# Fitting a minibinder to a MerR family regulator

The binder covers a largely helical surface of its target, a MerR family transcriptional regulator from Sphingomonas, where leucines and aromatic rings lie beside several arginines.

Target: MAGEDRVMDQELHGIHAVADTLGITPRTLRLYEDKGLIHPVRVGNNRAYSHRDIVRMRLILRGKRLGFTLREIQEFLDLYSSDAGNDEQMHALATRCRTRIDALNLQRQALEQTVAELEELEQTARARSVPDGAVGRPPRQPYPRAGGDPG

Starting binder, 67 residues with two helices: MSKGRRKAFKIWANILEGDLERQIQEIIEKYRSGEISLSEKIRQISNVRKEYRQQIDDAYEYFIEDN

Computed backbone of the complex, before any changes:
């Protein structure tokens, strides 16, 4: 187990295979290298990506999808790739992440509340629109009685 | 394993969990509004949960394992 898995962990992949695996273009991979987000090795004239490079790219793409900038993602990931990380910087980053998490959860809760209110309104409207054998009541019942007064 | 790497994993995992909850709520809203069928709701929820598991596995591998 350890021998074969370790060899597979050291496997290198070409840019087109990696781009296909990640669902992006080779141009995007090159752009991210130019921005310093990944550091593939060169094998001849070709870029070679390790499994760890691929996993790092997945984290980068996920962070971007979550609304973080590439700079924020790079800062977060680079702090944890070395023991030189600053505890104060780590705390500041955790605070920013907590703030984003709280904002997302608040958004979710507001949507849930709105949906519940609309469902309640829908149920009320449906009850009023189904007069027989359901929930609603006929809106009109008695005929007005003419008072018979001249009037 | 460094204290910082465990903390990074926990931070990232919390972010991923919050996003999963948001995605599931969006799918539920689409079903409630009639945009998608019940079977499509079930399929989409299954897909986002599968993606979430992959994202947690990637984060664990990146931050926790010695690679």
């Amino acid at each position: 187990m350890a021998g074969e898995d370790r060899v597979m962990d050291q496997e290198l992949h070409g840019i087109h295979a990696v781009a296909d695996t990640l669902g992006i273009t080779p141009r995007t991979l090159r752009l991210y290298e130019d921005k310093g987000l990944i550091h593939p090795v060169r094998v001849g004239n070709n870029r070679a990506y390790s499994h760890r490079d691929i996993v790092r790219m997945r984290l980068i793409l996920r962070g971007k999808r979550l609304g973080f900038t590439l700079r924020e993602i790079q800062e977060f990931l680079d702090l944890y790739s070395s023991d030189a990380g600053n505890d104060e910087q780590m705390h500041a980053l955790a605070t920013r992440c907590r703030t984003r998490i709280d904002a997302l959860n608040l958004q979710r809760q507001a949507l849930e509340q709105t949906v519940a209110e609309l469902e309640e309104l829908e149920q009320t409207a449906r009850a009023r629109s189904v007069p027989d054998g359901a929930v609603g009541r006929p809106p009109r019942q008695p005929y007005p009685r003419a008072g018979g007064d001249p009037g | 394993m460094s204290k910082g790497r465990r903390k990074a994993f926990k931070i990232w995992a919390n972010i991923l969990e919050g996003d999963l909850e948001r995605q599931i709520q969006e799918i539920i809203e689409k079903y409630r509004s009639g945009e998608i069928s019940l079977s499509e709701k079930i399929r989409q929820i299954s897909n986002v949960r599968k993606e979430y598991r992959q994202q947690i596995d990637d984060a664990y591998e990146y931050f926790i394992e010695d690679n």

All structures and binding effects here are computed, not measured. Each mutant is made from and compared with the incumbent, the best design so far. Changes are always in the binder.

## Mutant 1

Q: Consider Glu51→His and Asp58→Ala, replacing acids that bridge to target Arg62 and Arg58. Do they raise, lower or preserve binding?

A: They lower predicted binding, and no reliable pose emerges. Losing both salt bridges is a plausible cause.

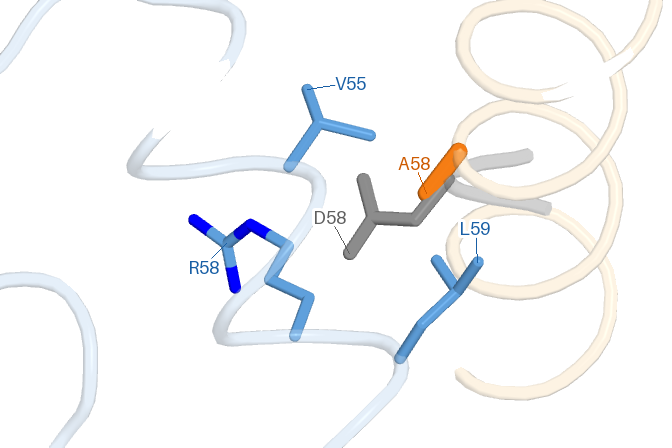
Asp58→Ala (old side chain gray, new orange) with target Val55, Arg58 and Leu59 (blue). The close-ups each come from a single predicted structure, whose polar contacts are dashed; the description keeps to bonds found in a majority of the models.

## Mutant 2

Q: Gln23 grazes target Arg62, while Phe63 nestles against target Leu59, Phe76, Leu77 and Tyr80. How would you describe the impact of Gln23→Val and Phe63→His?

A: Strongly negative in prediction, with placement uncertain. Polar histidine probably suits that greasy patch poorly, though neither change is tested alone.

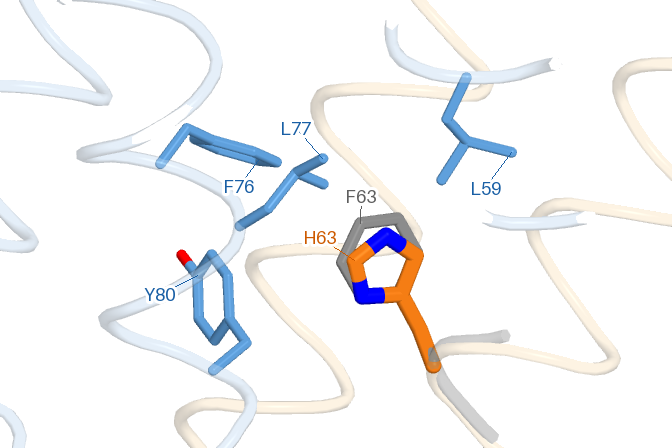
Phe63→His, overlaid on the earlier pose, with target Leu59, Phe76, Leu77 and Tyr80.

## Mutant 3

Q: Ala8 rests on target Phe76 and Tyr80; Arg32 has no lasting contact. How do Ala8→Glu and Arg32→Met affect recognition?

A: Predicted recognition suffers. The binder shifts, Glu8 meets target Leu79 and Met90, and binder Phe63 loses target Tyr80. Glutamate may be too large or polar here.

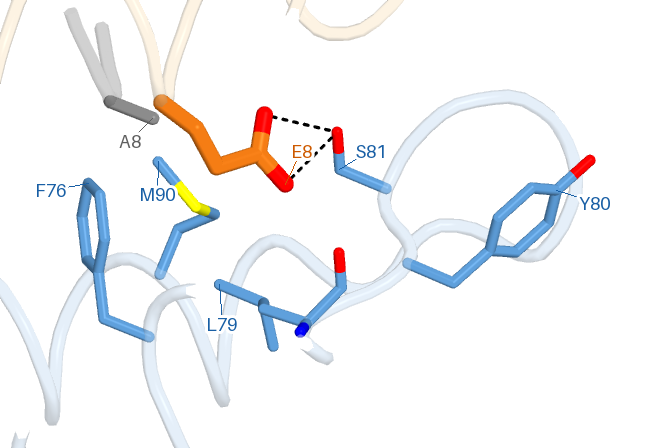
Ala8→Glu with target Phe76, Leu79, Tyr80 and Met90.

## Mutant 4

Q: Do Glu21→Asp and Gln25→Tyr, at first-helix positions lacking steady contacts, weaken or strengthen the grip?

A: Neither; the modelled grip is essentially unchanged. In a shifted pose, Asp21 brushes target Arg108, and Tyr25 leans on target Leu111 and hydrogen-bonds to its backbone. Added contacts need not help.

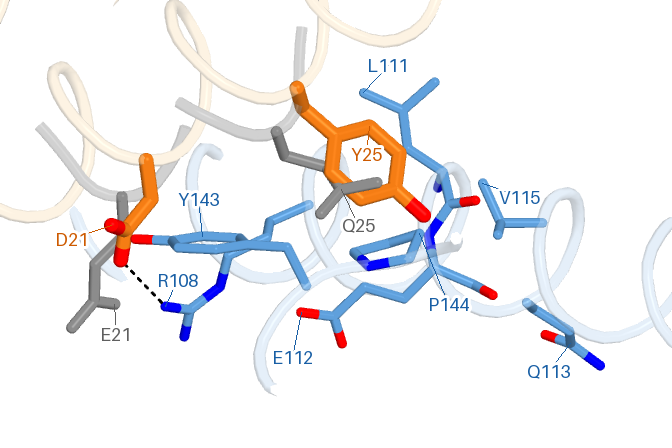
Gln25→Tyr and Glu21→Asp with target Arg108, Leu111, Glu112 and Val115.

## Mutant 5

Q: Glu29 skims target Val115, and Glu61 hydrogen-bonds to target His51. Would Glu29→Val and Glu61→Pro compromise the hold?

A: Yes, the predicted hold weakens, leaving no dependable pose. Both replacements favor helices less than glutamate does, but the cause is unresolved.

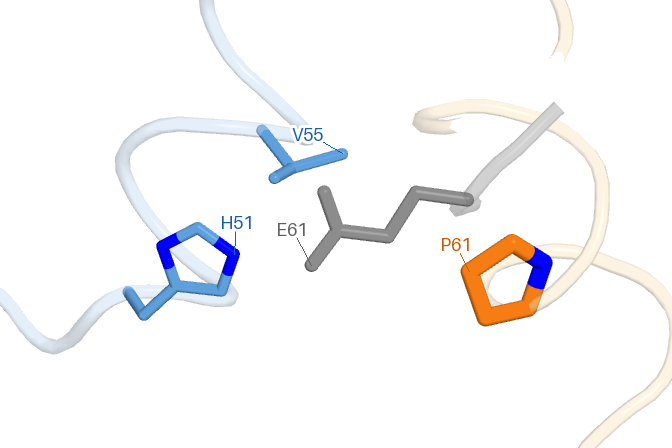
Glu61→Pro with target His51 and Val55.

## Mutant 6

Q: Consider Arg32→Tyr, at an unengaged position, and Gln55→Trp, where glutamine hydrogen-bonds to target Arg62. Does binding rise, fall or hold?

A: Computed binding falls. Tyr32 gains a hydrogen bond to target Glu119, while Trp55 lies against target Arg62 without one, possibly a poor trade.

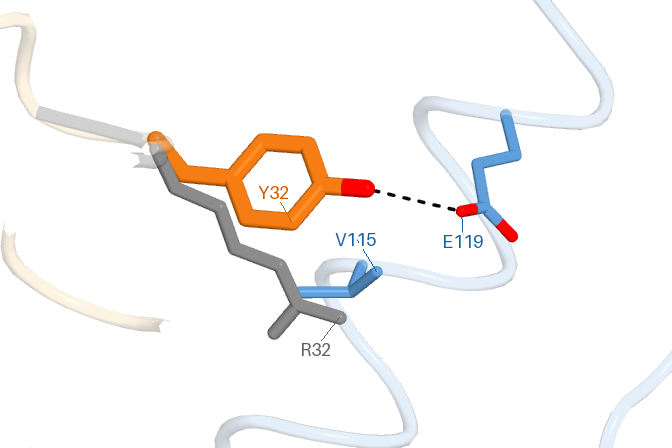
Arg32→Tyr, old binder superimposed, with target Val115 and Glu119.

## Mutant 7

Q: Gln25 has no regular partner. What is the impact of Gln25→Leu?

A: Negligible, the prediction suggests. Leucine reaches target Leu111 as tyrosine did, so this hydrophobic contact seems to add little.

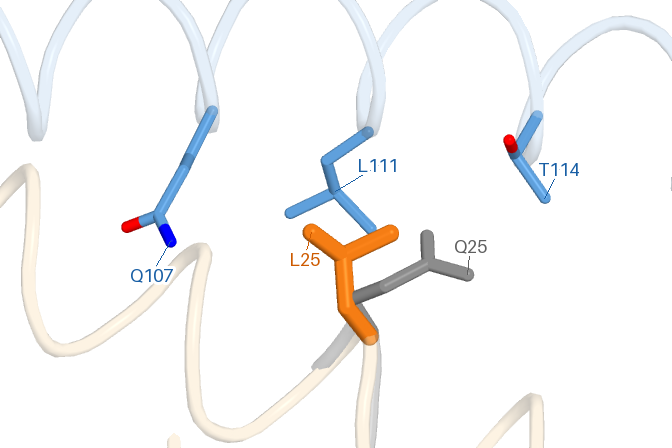
Gln25→Leu, old binder superimposed, with target Gln107, Leu111 and Thr114.

## Mutant 8

Q: Ala8 points its methyl at target Phe76 and Tyr80. What does Ala8→Gly do to recognition?

A: Predicted recognition improves, making this the incumbent. Gly8 scarcely touches those rings, but binder Lys7 and Ile11 now reach target Tyr80. Removing the methyl probably lets the helix settle closer.

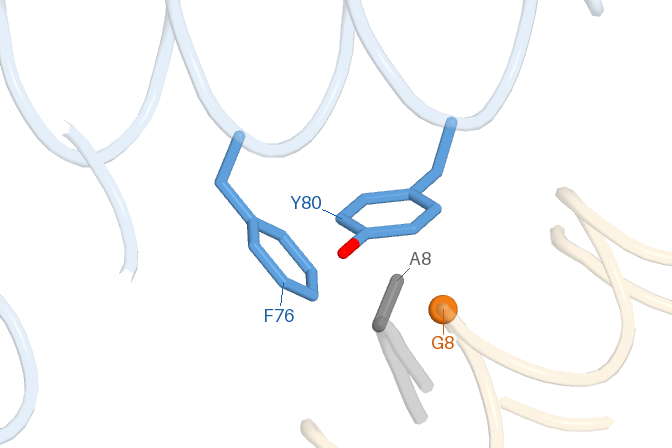
Ala8→Gly with target Phe76 and Tyr80.

## Mutant 9

Q: Ile15 sits against target Phe68, and Ala59 grazes target Leu59. Do Ile15→Val and Ala59→Leu weaken or strengthen the grip?

A: They weaken the modelled grip. Val15 contacts target Leu66 and Ile101 instead. Binder Leu59 meets the target's Leu59 while binder Phe63 loses it, suggesting crowding.

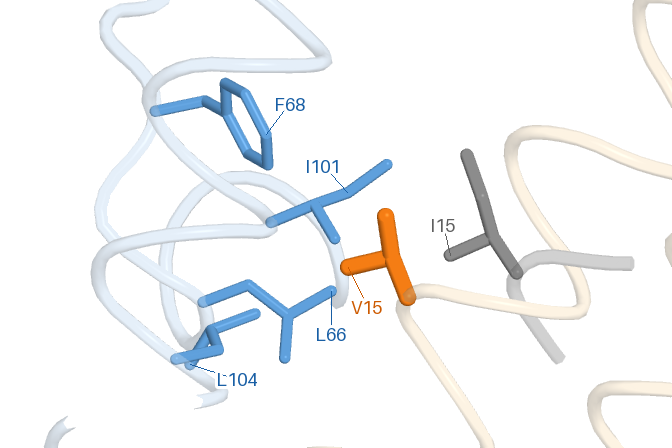
Ile15→Val with target Leu66, Phe68 and Ile101.

## Mutant 10

Q: Gly8 skims target Phe76 and Tyr80, as Glu65 does target Arg52. Would Gly8→Ala and Glu65→Gly compromise the hold?

A: Yes, as modelled. Ala8 presses on target Phe76, and binder Lys7 and Ile11 lose target Tyr80, although binder Arg5 gains it. This fits the methyl acting as a wedge; Gly65 may also loosen its helix.

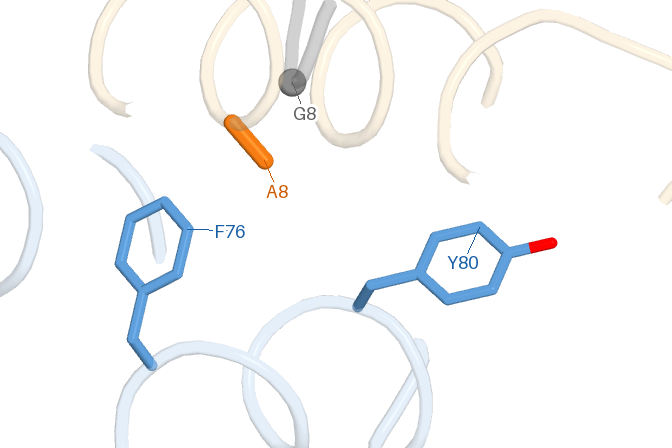
Gly8→Ala with target Phe76 and Tyr80.

## Mutant 11

Q: Ile11 contacts target Phe76 and Tyr80, and Glu61 hydrogen-bonds to target His51. How does recognition respond to Ile11→Phe and Glu61→Gln?

A: It is predicted to suffer. Both replacements keep those partners, so the contacts do not explain the decline.

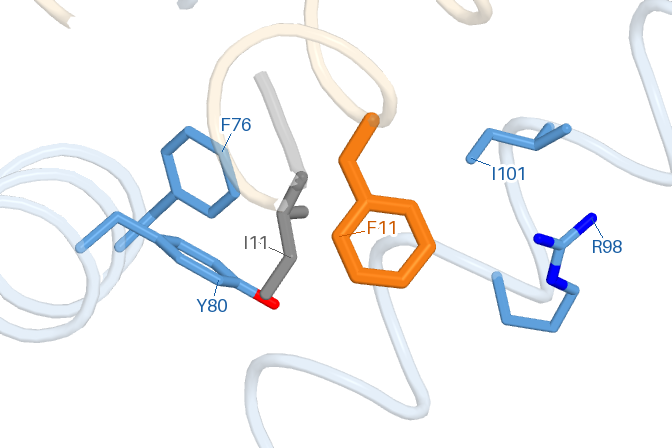
Ile11→Phe with target Phe76, Tyr80, Arg98 and Ile101.

## Mutant 12

Q: Gly4 brushes target Tyr80, and Ile15 rests on target Phe68. Do Gly4→Asn and Ile15→Leu weaken or strengthen the grip?

A: They strengthen the predicted grip, and both join the incumbent. Asn4 hydrogen-bonds to the backbone of target Leu79 and contacts target Tyr80 and Ala84, while Leu15 keeps its partner. Either the new anchor or leucine's shape could be responsible.

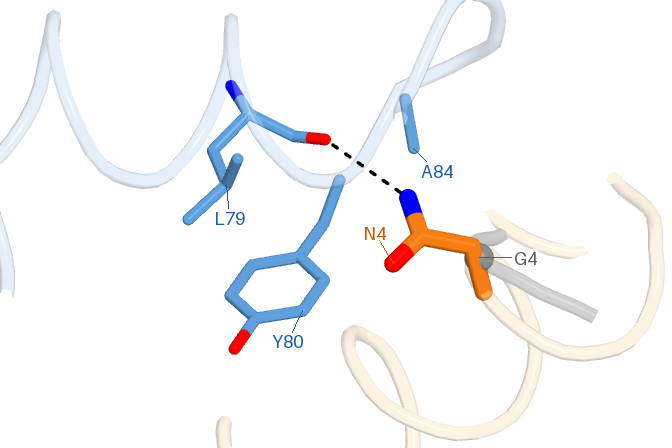
Gly4→Asn with target Leu79, Tyr80 and Ala84.

## Mutant 13

Q: Consider Glu51→Tyr and Asn67→Gln, replacing residues that currently just graze target Arg62 and Arg52. Is binding raised, lowered or preserved?

A: Lowered, by prediction. Both light contacts persist, and Gln67 also brushes target Gln10. Removing negative charge near an arginine might matter, but the contacts reveal little.

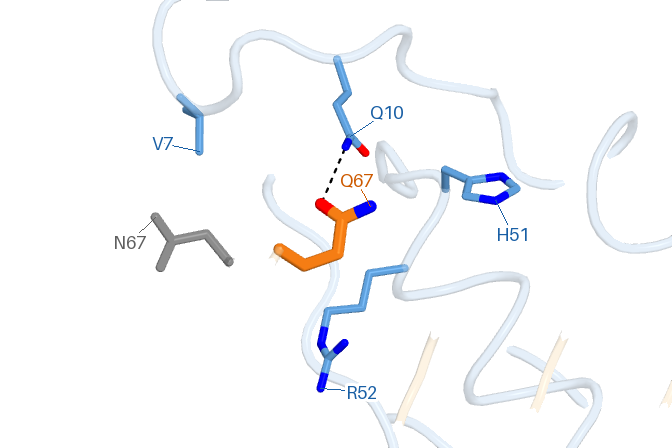
Asn67→Gln with target Gln10, His51 and Arg52.

## Mutant 14

Q: Gln55 lies against target Arg62. How would you describe the impact of Gln55→Ala?

A: Its expected impact is negligible. Alanine hardly reaches the arginine, so the glutamine appears dispensable in this design.

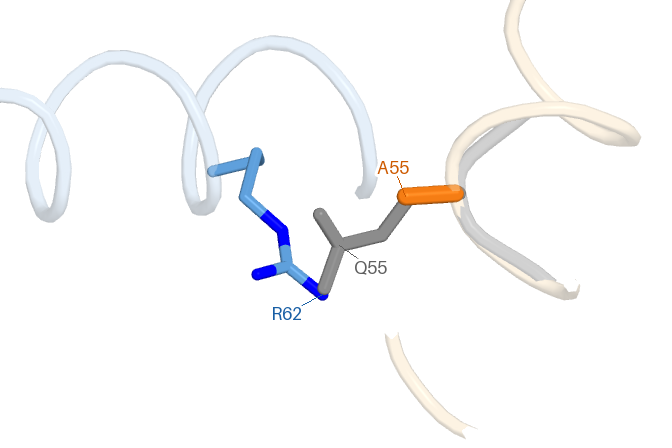
Gln55→Ala, old binder superimposed, with target Arg62.

## Mutant 15

Q: Gly8 lightly touches target Phe76 and Tyr80; Asp58 pairs with target Arg58. How do Gly8→Pro and Asp58→Arg affect recognition?

A: Predicted recognition suffers badly, with no trustworthy pose. Proline could distort the first helix, and the new arginine could turn attraction into repulsion.

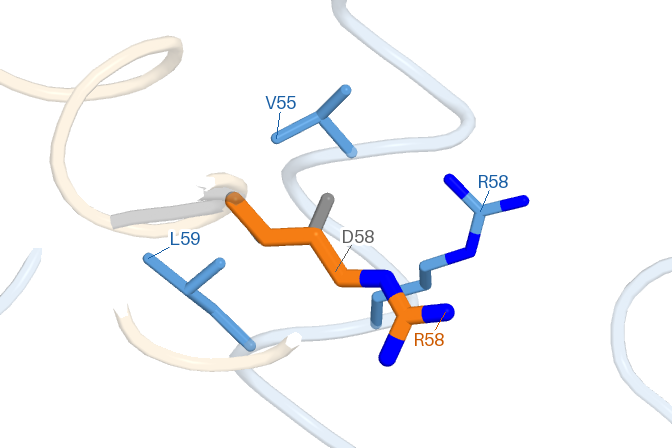
Asp58→Arg, overlaid on the earlier pose, with target Val55, Arg58 and Leu59.

## Mutant 16

Q: Tyr62 lies among target Arg52, Val55, Arg56, Leu59, Leu77 and Ser81, hydrogen-bonding with both arginines. Does Tyr62→Glu weaken or strengthen the grip?

A: It weakens the computed grip. Glu62 forms a salt bridge with target Arg56 and a hydrogen bond with target Ser81, but these apparently cannot replace the ring's broad packing.

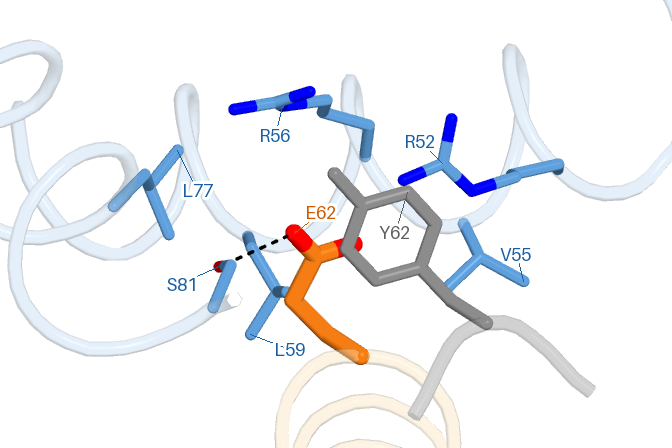
Tyr62→Glu with target Arg52, Val55, Arg56, Leu59, Leu77 and Ser81.

## Mutant 17

Q: Neither Asn14 nor Arg22 steadily touches the target. Would Asn14→Glu and Arg22→Val compromise the hold?

A: Unlikely; the predicted hold tightens, and both enter the incumbent. Glu14 bridges to target Arg98, and Val22 fits against target Leu104, Gln107 and Arg108. As the pose shifts, binder Ile11 gains target Ala94 and Cys97, while binder Asn4 trades target Leu79 and Tyr80 for Met90. Charge matching and hydrophobic packing may both contribute.

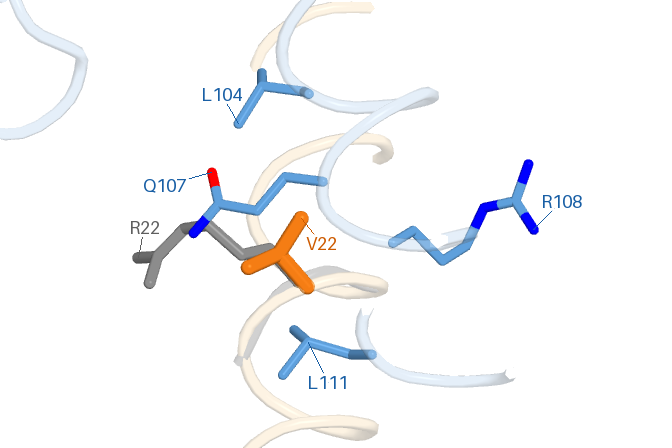
Arg22→Val, old binder superimposed, with target Leu104, Gln107 and Arg108.

## Mutant 18

Q: Trp12 covers target Leu59, Gly63 and Phe76, and Glu21 bridges to target Arg108. Do Trp12→Gly and Glu21→Asp raise, lower or preserve binding?

A: They lower expected binding. Gly12 merely skims target Phe76, probably leaving a cavity, and the shorter Asp21 touches target Arg108 without a salt bridge.

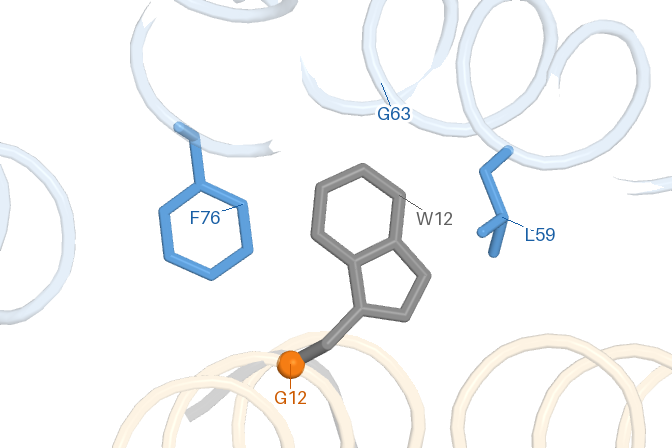
Trp12→Gly with target Leu59, Gly63 and Phe76.

## Mutant 19

Q: Glu61 touches and hydrogen-bonds to target His51. What is the impact of Glu61→Pro alone?

A: Negligible in prediction, so the incumbent stays. Proline gives up that contact and may be tolerated because the helix ends soon afterward. Mutant 5's decline could therefore reflect Val29 or its different background.

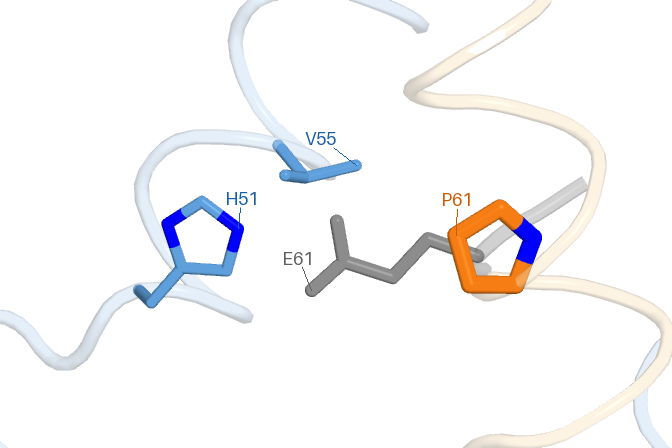
Glu61→Pro with target His51 and Val55.

## What this target wants

The best design carries Gly4→Asn, Ala8→Gly, Asn14→Glu, Ile15→Leu and Arg22→Val. It is predicted to be far better than the start, with a confidently modelled interface.

Final binder: MSKNRRKGFKIWAELLEGDLEVQIQEIIEKYRSGEISLSEKIRQISNVRKEYRQQIDDAYEYFIEDN

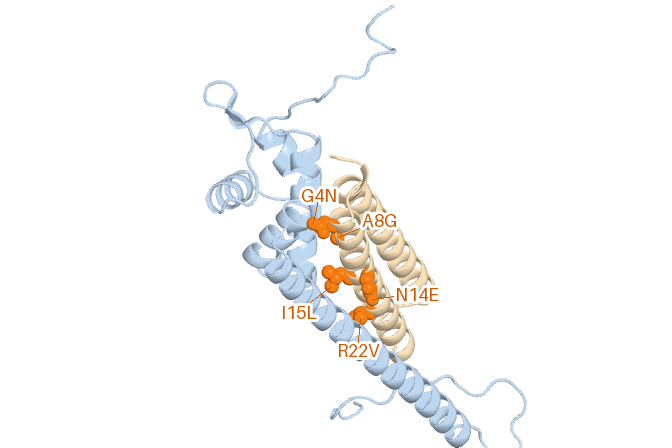
The final complex, with the target pale blue, the binder pale orange and changed side chains as orange spheres.

The predictions favor a hydrophobic center: binder Trp12, Tyr62 and Phe63 over the patch formed by target Leu59, Phe76 and Leu77, with aliphatic binder Ile11 and Leu15 extending toward target Cys97. They favor glycine at binder position 8, the only gain traced to a single change. Polar Asn4 and compact Val22 accompany further gains.

Around that center, they favor acids facing arginines: binder Glu14 with target Arg98, Asp19 and Glu51 with target Arg62, Glu21 with target Arg108, and Asp58 with target Arg58. Binder positions 25, 55 and 61 tolerate some substitutions.

The predictions argue against enlarging binder position 8 or trading its Tyr62 for an acid. Less certainly, because the changes come in pairs, they discourage removing the rings at 12 and 63, adding bulk at 11, 55 or 59, and giving up the acids at 51 and 58.